Biochemist: The target is a tautomerase family protein from Gilliamella: MPLIDIYYTNNNFESKRKIIADTVYSSLREILNVKEGAKFIYFHYFKSGDCITPEQLWDISYSNNFIFIKITMNKGRTQQSKLQLYYKIAEQISQQLDISIDDVAICLIENEPVNWSFGGGKMQFVA

The starting minibinder is: MRRVERRIRRIARRIQRLGPGSSRIVSATLRLVELDDGFVVFAIRARRPGPPSPELLREVRRLARRAKRLAKRNGAAAFVFVDRVRPR

Computed backbone of the complex, before any changes:
Amino acid sequence: MPLIDIYYTNNNFESKRKIIADTVYSSLREILNVKEGAKFIYFHYFKSGDCITPEQLWDISYSNNFIFIKITMNKGRTQQSKLQLYYKIAEQISQQLDISIDDVAICLIENEPVNWSFGGGKMQFVA
Amino acid sequence: MRRVERRIRRIARRIQRLGPGSSRIVSATLRLVELDDGFVVFAIRARRPGPPSPELLREVRRLARRAKRLAKRNGAAAFVFVDRVRPR
Repeated sequence: MPLIDIYYTNNNFESKRKIIADTVYSSLREILNVKEGAKFIYFHYFKSGDCITPEQLWDISYSNNFIFIKITMNKGRTQQSKLQLYYKIAEQISQQLDISIDDVAICLIENEPVNWSFGGGKMQFVA
Repeated sequence: MRRVERRIRRIARRIQRLGPGSSRIVSATLRLVELDDGFVVFAIRARRPGPPSPELLREVRRLARRAKRLAKRNGAAAFVFVDRVRPR
């Protein structure tokens, strides 16, 4: 059950939130076999002056179309699955938004079952 | 895998030649990422100068499906990106 945070500064993406969410979630389902149902997807819009990002990192050039996708999920995925996920998300998001793949950044955060509480003060992943 | 790479490179070259006039693909490069366990991802980055026509996208998608099927049949994966050329 992944938790997804999507950060962007281009106001034109406000009308595309559903497409972005559906694309990220479908990529997770296809590549990682994430179960249908529990979607936790949060959008974070920032005005240009509200965040600081580099113009360039290594050979990667960023623009105002920059989208940062943070995915928090339990550990156990292979390097092969992660690489395919990153390529799949970059492929689909850049196509849907007509932006450079350089503007699609992903951070995968691996967590443990004991580090979640989905409500009620309970550890739902721990028997 | 060298045989699969040659066939996918041929697909990249076909993508390179797509589009009439100003809607054309200006370059299509193939990158291979090989993991320690031997798994390979083929990534084709096709660059275009302006907004792609629906016809261009349709043709790229057709060729992308071919590349993806070829890679999958051989225990690999393929991805195709249609990127806008950055201003000079």

Structural biologist: Every structure and outcome here is computed, so changes in affinity are predictions rather than measurements.

Biochemist: Take V33→D in the binder's first strand, where valine packs on target L83. What happens?

Structural biologist: Predicted affinity decreases sharply, and no reliable complex emerges. In this setting, a carboxylate may be a poor substitute for a nonpolar contact with leucine.

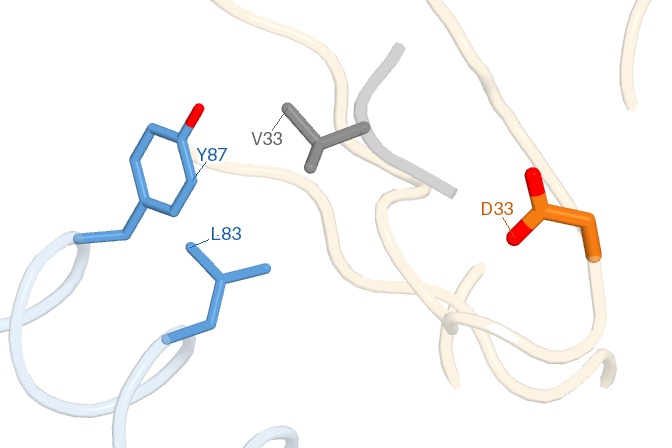
V33→D overlaid on the earlier pose near target L83 and Y87, with the old side chain gray, the new one orange and target residues blue. Each close-up shows one of several predicted models, with close polar atoms joined by dashes; the text follows the consensus of the predictions, so the two can differ.

Biochemist: What about D37→P + F39→S + R45→K + V80→G? Binder D37 grazes target Q80, F39 packs on Q80 and Q84, R45 contacts I101 and pairs with D102, and V80's backbone hydrogen-bonds to E91.

Structural biologist: Predicted affinity decreases greatly, leaving the docking uncertain. Losing an aromatic ring or loosening a strand with glycine could matter, but the four replacements can't be separated.

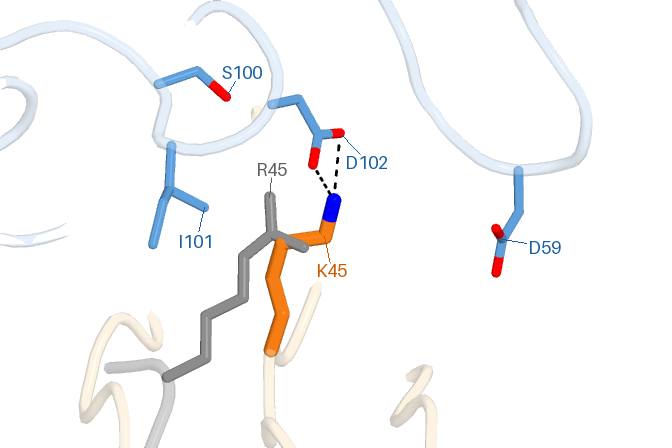
R45→K beside target S100, I101 and D102.

Biochemist: And Q16→L, in the binder's first helix, with no steady target contact?

Structural biologist: Predicted affinity is essentially unchanged. Leucine makes no lasting contact either, which probably explains it, although binder F81 loses its touch on target A90. The starting design remains the incumbent.

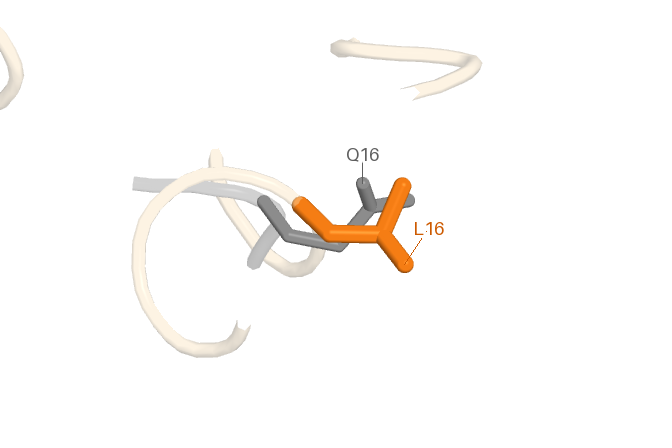
Q16→L, with no target residue close enough to draw.

Biochemist: Binder L35, on the first strand, packs against target Q79, Q80 and L83. How does L35→V fare?

Structural biologist: Here predicted affinity decreases. Valine keeps all three partners, and binder D36 gains contacts with target Q79 and Q80, while F81 loses target A90. The shorter side chain may fill the space less snugly.

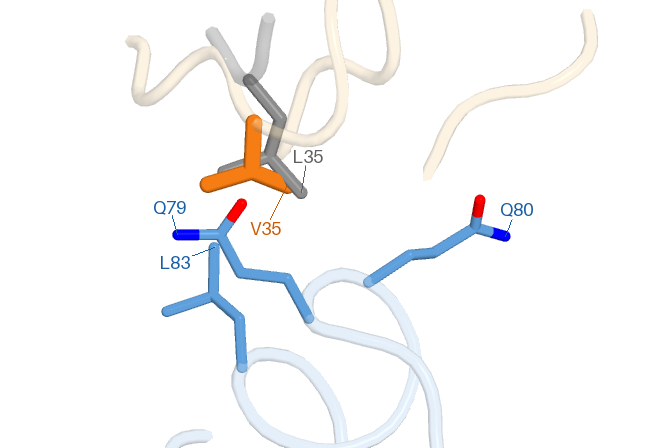
L35→V against target Q79, Q80 and L83.

Biochemist: Binder F81, on the third strand, lies against target Y87, A90, E91 and I101. What does F81→Y do?

Structural biologist: It brings a large decrease in predicted affinity, with no trustworthy pose. Only a hydroxyl is added, so I infer that this largely nonpolar site lacks room or a hydrogen-bond partner for it.

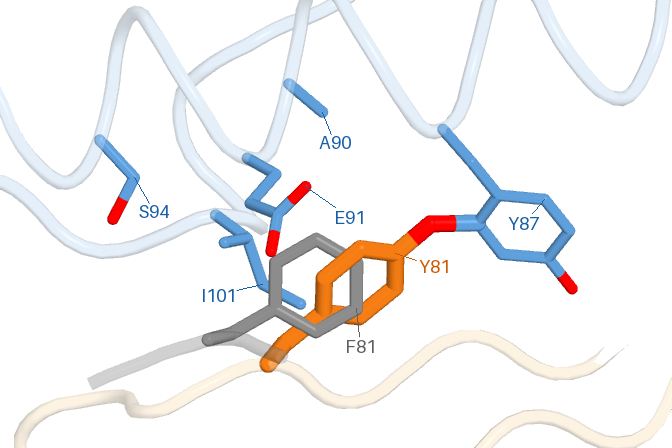
F81→Y among target Y87, A90, E91 and I101.

Biochemist: Consider R31→Y + L35→K + F79→D + R84→Y. Binder R31 brushes target Y87, L35 covers Q79, Q80 and L83, and F79 packs on Q84, Y87, K88 and E91. Binder R84 has no steady partner.

Structural biologist: Predicted affinity decreases steeply, and the model can't place the binder confidently. Two hydrophobic contact residues become charged, a plausible cause, though neither is tested alone.

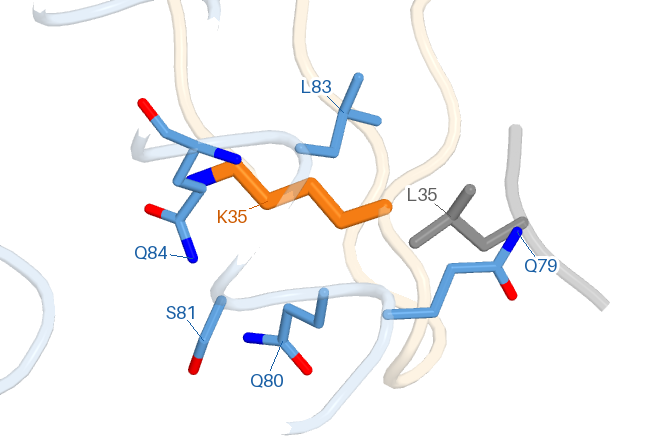
L35→K overlaid on the earlier pose near target Q79, Q80 and L83.

Biochemist: How about L35→G + V41→Y + F79→K + D83→I? Alongside the L35 and F79 contacts, binder V41 packs on target L83 and Y87, and binder D83 touches target I101 and hydrogen-bonds to its backbone.

Structural biologist: The decrease in predicted affinity is large, with no dependable complex. Glycine removes packing, tyrosine may crowd the target's helix, lysine puts charge near target K88, and isoleucine's side chain cannot hydrogen-bond. Any could contribute.

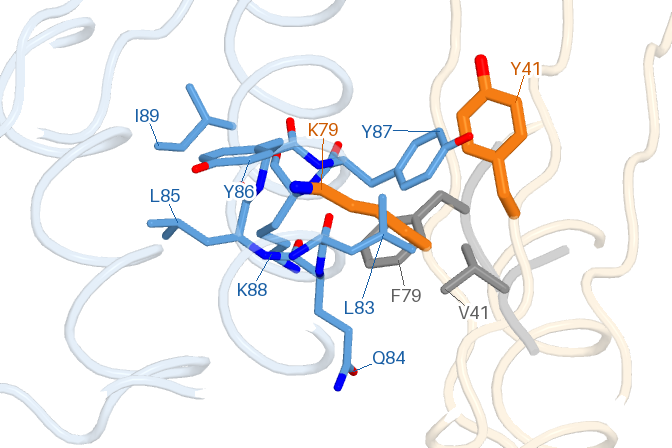
V41→Y + F79→K overlaid on the earlier pose near target L83, Q84, Y87 and K88.

Biochemist: What of F42→Y, on the binder's second strand, where phenylalanine has no steady target contact?

Structural biologist: Predicted affinity increases, and this mutant becomes the incumbent. Tyrosine makes no steady contact either, so the interface doesn't explain the gain. An effect on the binder's own fold is possible.

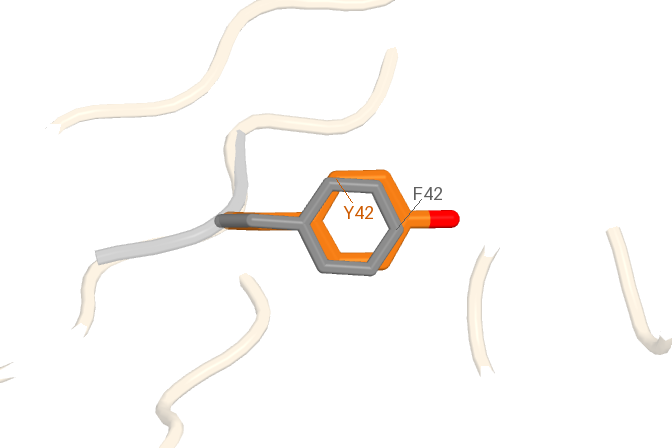
F42→Y, with no target residue within drawing range.

Biochemist: On that background, what does L57→R do? The leucine sits in the binder's second helix, without a regular target partner.

Structural biologist: Predicted affinity decreases. Arginine finds no steady partner, while binder K68 comes close to the like-charged target K88. That repulsion might contribute, but the link is uncertain.

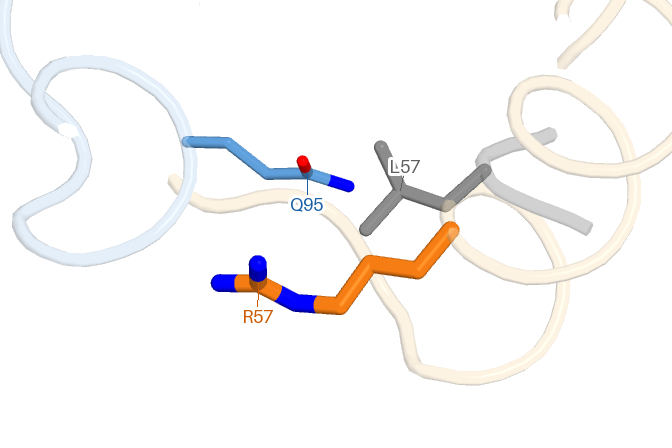
L57→R near target Q95.

Biochemist: Take L35→N + D37→A + F39→Y + R86→M. Binder L35 and F39 together cover target Q79, Q80, L83 and Q84, while D37 skims Q80 and R86 skims S61 and S100.

Structural biologist: This mutant's predicted affinity decreases drastically, and its pose is unresolved. Making two neighboring packing residues more polar may be responsible, though the loop replacements can't be excluded.

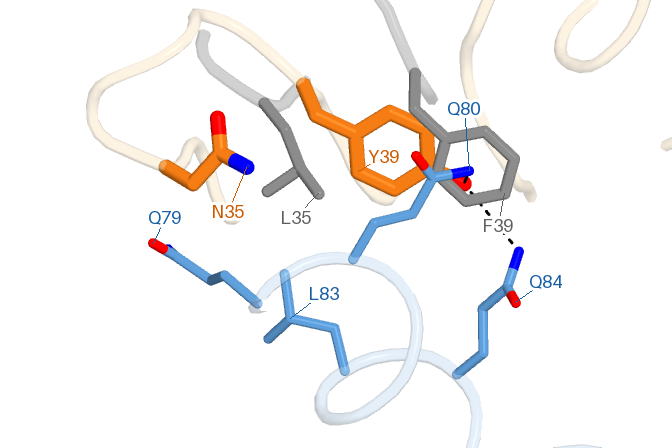
L35→N + F39→Y beside target Q79, Q80, L83 and Q84.

Biochemist: And D37→A + F39→P + V80→L + F81→Y? Binder D37 lightly touches target Q80, F39 rests on Q80 and Q84, V80 bonds through its backbone to E91, and F81 packs around Y87 and I101.

Structural biologist: There is a large decrease in predicted affinity and no convincing pose. F81→Y does that alone in the starting design, so it may suffice here. Proline could also disrupt the second strand.

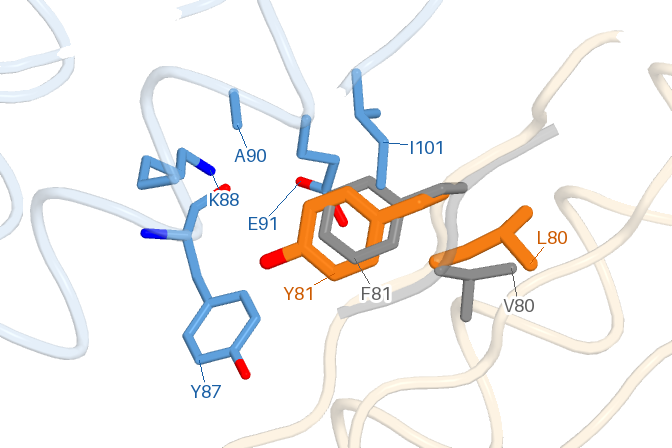
F81→Y + V80→L overlaid on the earlier pose near target Y87, A90, E91 and I101.

Biochemist: What about R14→E + L32→V + A43→S + G75→N? Of these binder residues, only A43 has a steady contact, packing on target Y87.

Structural biologist: Predicted affinity decreases markedly. Serine still meets target Y87, binder R86 gains a hydrogen bond to target S61, and binder D83 stops packing on target I101. These modest shifts don't readily explain so large a loss, and the binder's fold may be affected.

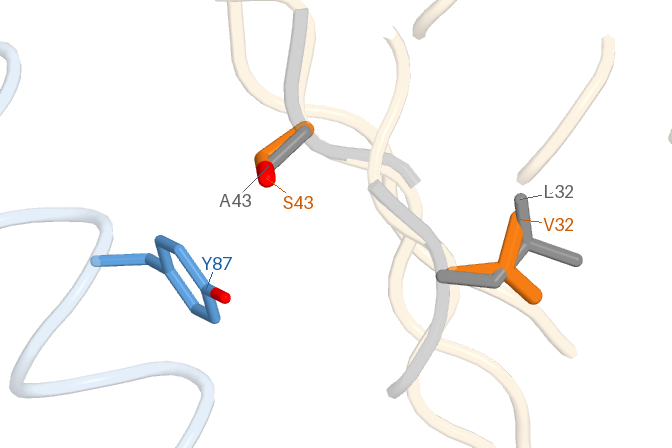
A43→S + L32→V, with target Y87.

Biochemist: Binder R31, on the first strand, only just reaches target Y87. How does R31→K compare?

Structural biologist: Predicted affinity stays about level, so the incumbent stands. Lysine has no steady contact, and binder D83 loses its packing on target I101. The arginine's light touch seems to matter little in this design.

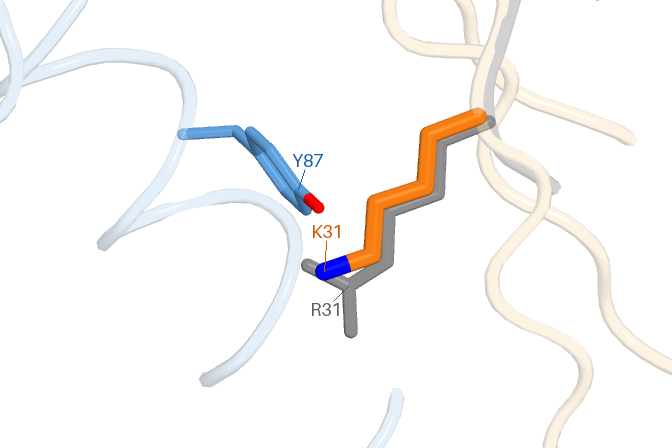
R31→K near target Y87.

Biochemist: Consider V33→D + D36→P + L57→R + D83→E. In the incumbent, V33 packs on target L83 and Y87, while binder D83 packs on S100 and I101 and hydrogen-bonds to the I101 backbone. Binder D36 and L57 lack steady contacts.

Structural biologist: Predicted affinity increases, and all four replacements join Y42 in the new incumbent. Binder D33 hydrogen-bonds to target Y87 and packs on it. The longer E83 keeps its hold on target I101 and adds a hydrogen bond to S100. Binder P36 grazes target Q79, D37 gains a hydrogen bond to target Q80, and R57 has no steady partner.

Biochemist: Yet V33→D and L57→R each decrease predicted affinity alone.

Structural biologist: Their effects appear to depend on context. Proline might stiffen the loop, or glutamate's reach might settle the binder where D33 can satisfy its carboxylate. No single replacement can take the credit.

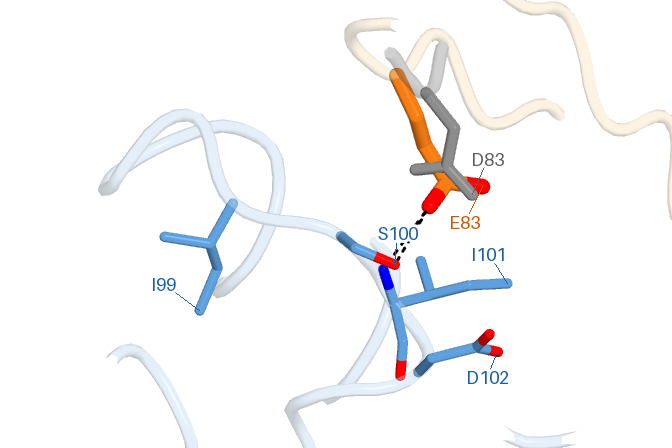
D83→E beside target S100, I101 and D102.

Biochemist: What does R86→N do? This binder loop residue now only brushes target S61 and Y62.

Structural biologist: Predicted affinity hardly moves, and the incumbent is kept. Asparagine has no steady contact, while binder F81 picks up target A90. The arginine's peripheral contacts look dispensable.

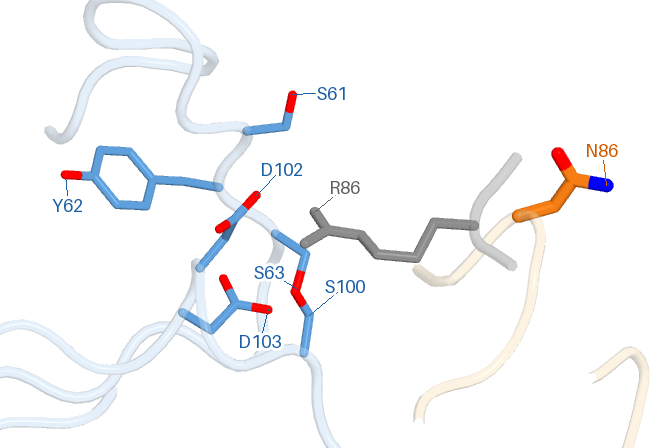
R86→N near target S61 and Y62.

Biochemist: And L35→M + F39→W + R45→Q + R48→F? Binder L35 and F39 cover target Q79, Q80, L83 and Q84. Binder R45 contacts target S100 and I101 and forms a salt bridge with D102, while R48 forms one with D98.

Structural biologist: Predicted affinity decreases by a wide margin. Binder W39 keeps its partners and F81 gains target A90, but M35 loses target Q80, Q45 merely grazes I101, and F48 has no steady contact. Losing both salt bridges is a likely cause, though altered packing may share the blame.

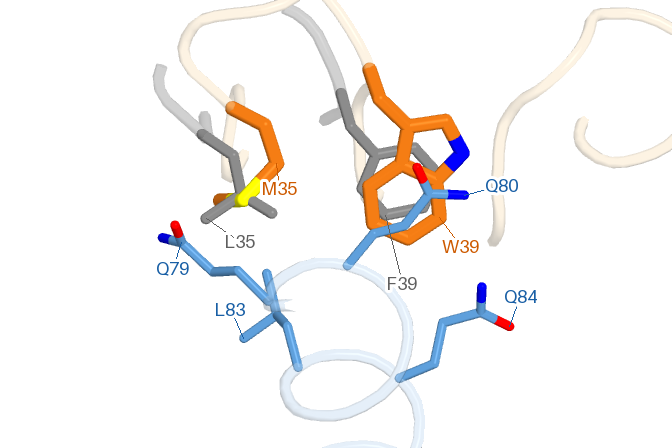
L35→M + F39→W against target Q79, Q80, L83 and Q84.

Biochemist: How about R31→W + R48→K + F79→Y + F81→A? Binder R31 now hydrogen-bonds to target Y87, R48 pairs with D98, and the two phenylalanines together cover Q84, Y87, K88, E91 and I101.

Structural biologist: A large decrease in predicted affinity follows, with no credible pose. Alanine probably leaves a cavity where F81's ring sits, but the other replacements cloud the attribution.

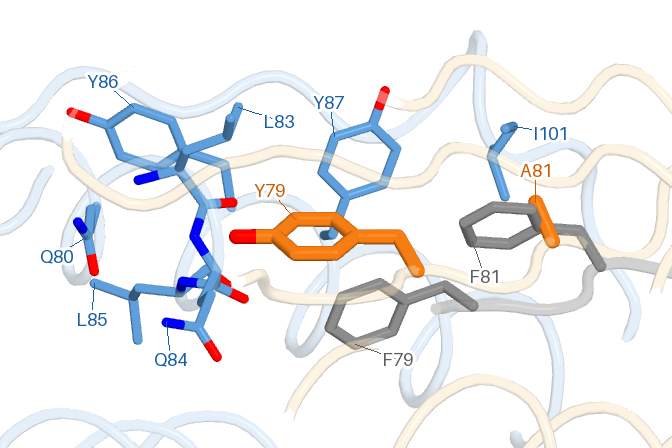
F79→Y + F81→A overlaid on the earlier pose near target Q84, Y87 and I101.

Biochemist: Which design is best overall?

Structural biologist: The incumbent carrying V33→D + D36→P + F42→Y + L57→R + D83→E. Its modelled interface is confident, and its predicted affinity is far above the starting design's: MRRVERRIRRIARRIQRLGPGSSRIVSATLRLDELPDGFVVYAIRARRPGPPSPELRREVRRLARRAKRLAKRNGAAAFVFVERVRPR

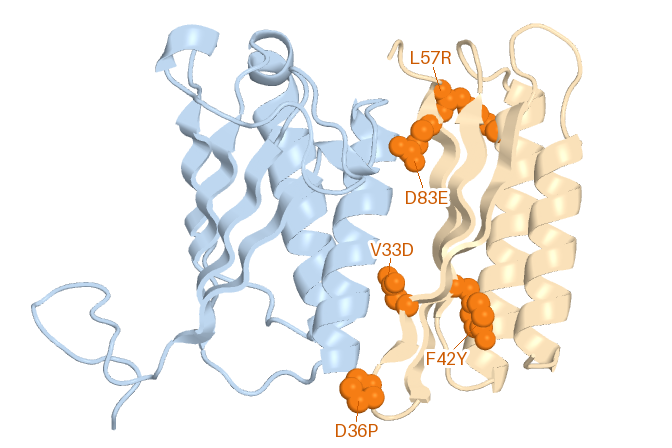
The final complex, with the target pale blue, the binder pale orange and side chains that differ from the start as orange spheres.

Biochemist: So what does this target want from a binder?

Structural biologist: The predictions favor a hydrophobic sheet face against the target's helix from Q79 to E91, built from binder L35, F39, V41, A43, F79 and F81. Single replacements support leucine over valine at 35 and phenylalanine over tyrosine at 81; evidence for the others comes from contacts and combined mutants.

Around that face, they favor polar partners: binder R45 and R48 for target D102 and D98, K68 for target E91, E83 for target S100 and the I101 backbone, and D37 for target Q80. Binder R31 and D33 hydrogen-bond to target Y87, but aspartate at 33 is favored only with its accompanying replacements. Tyrosine at binder position 42 helps without a steady contact.

The predictions argue against shrinking the main packing residues, making them polar or charged, or giving up the salt bridges to the target's acidic loop.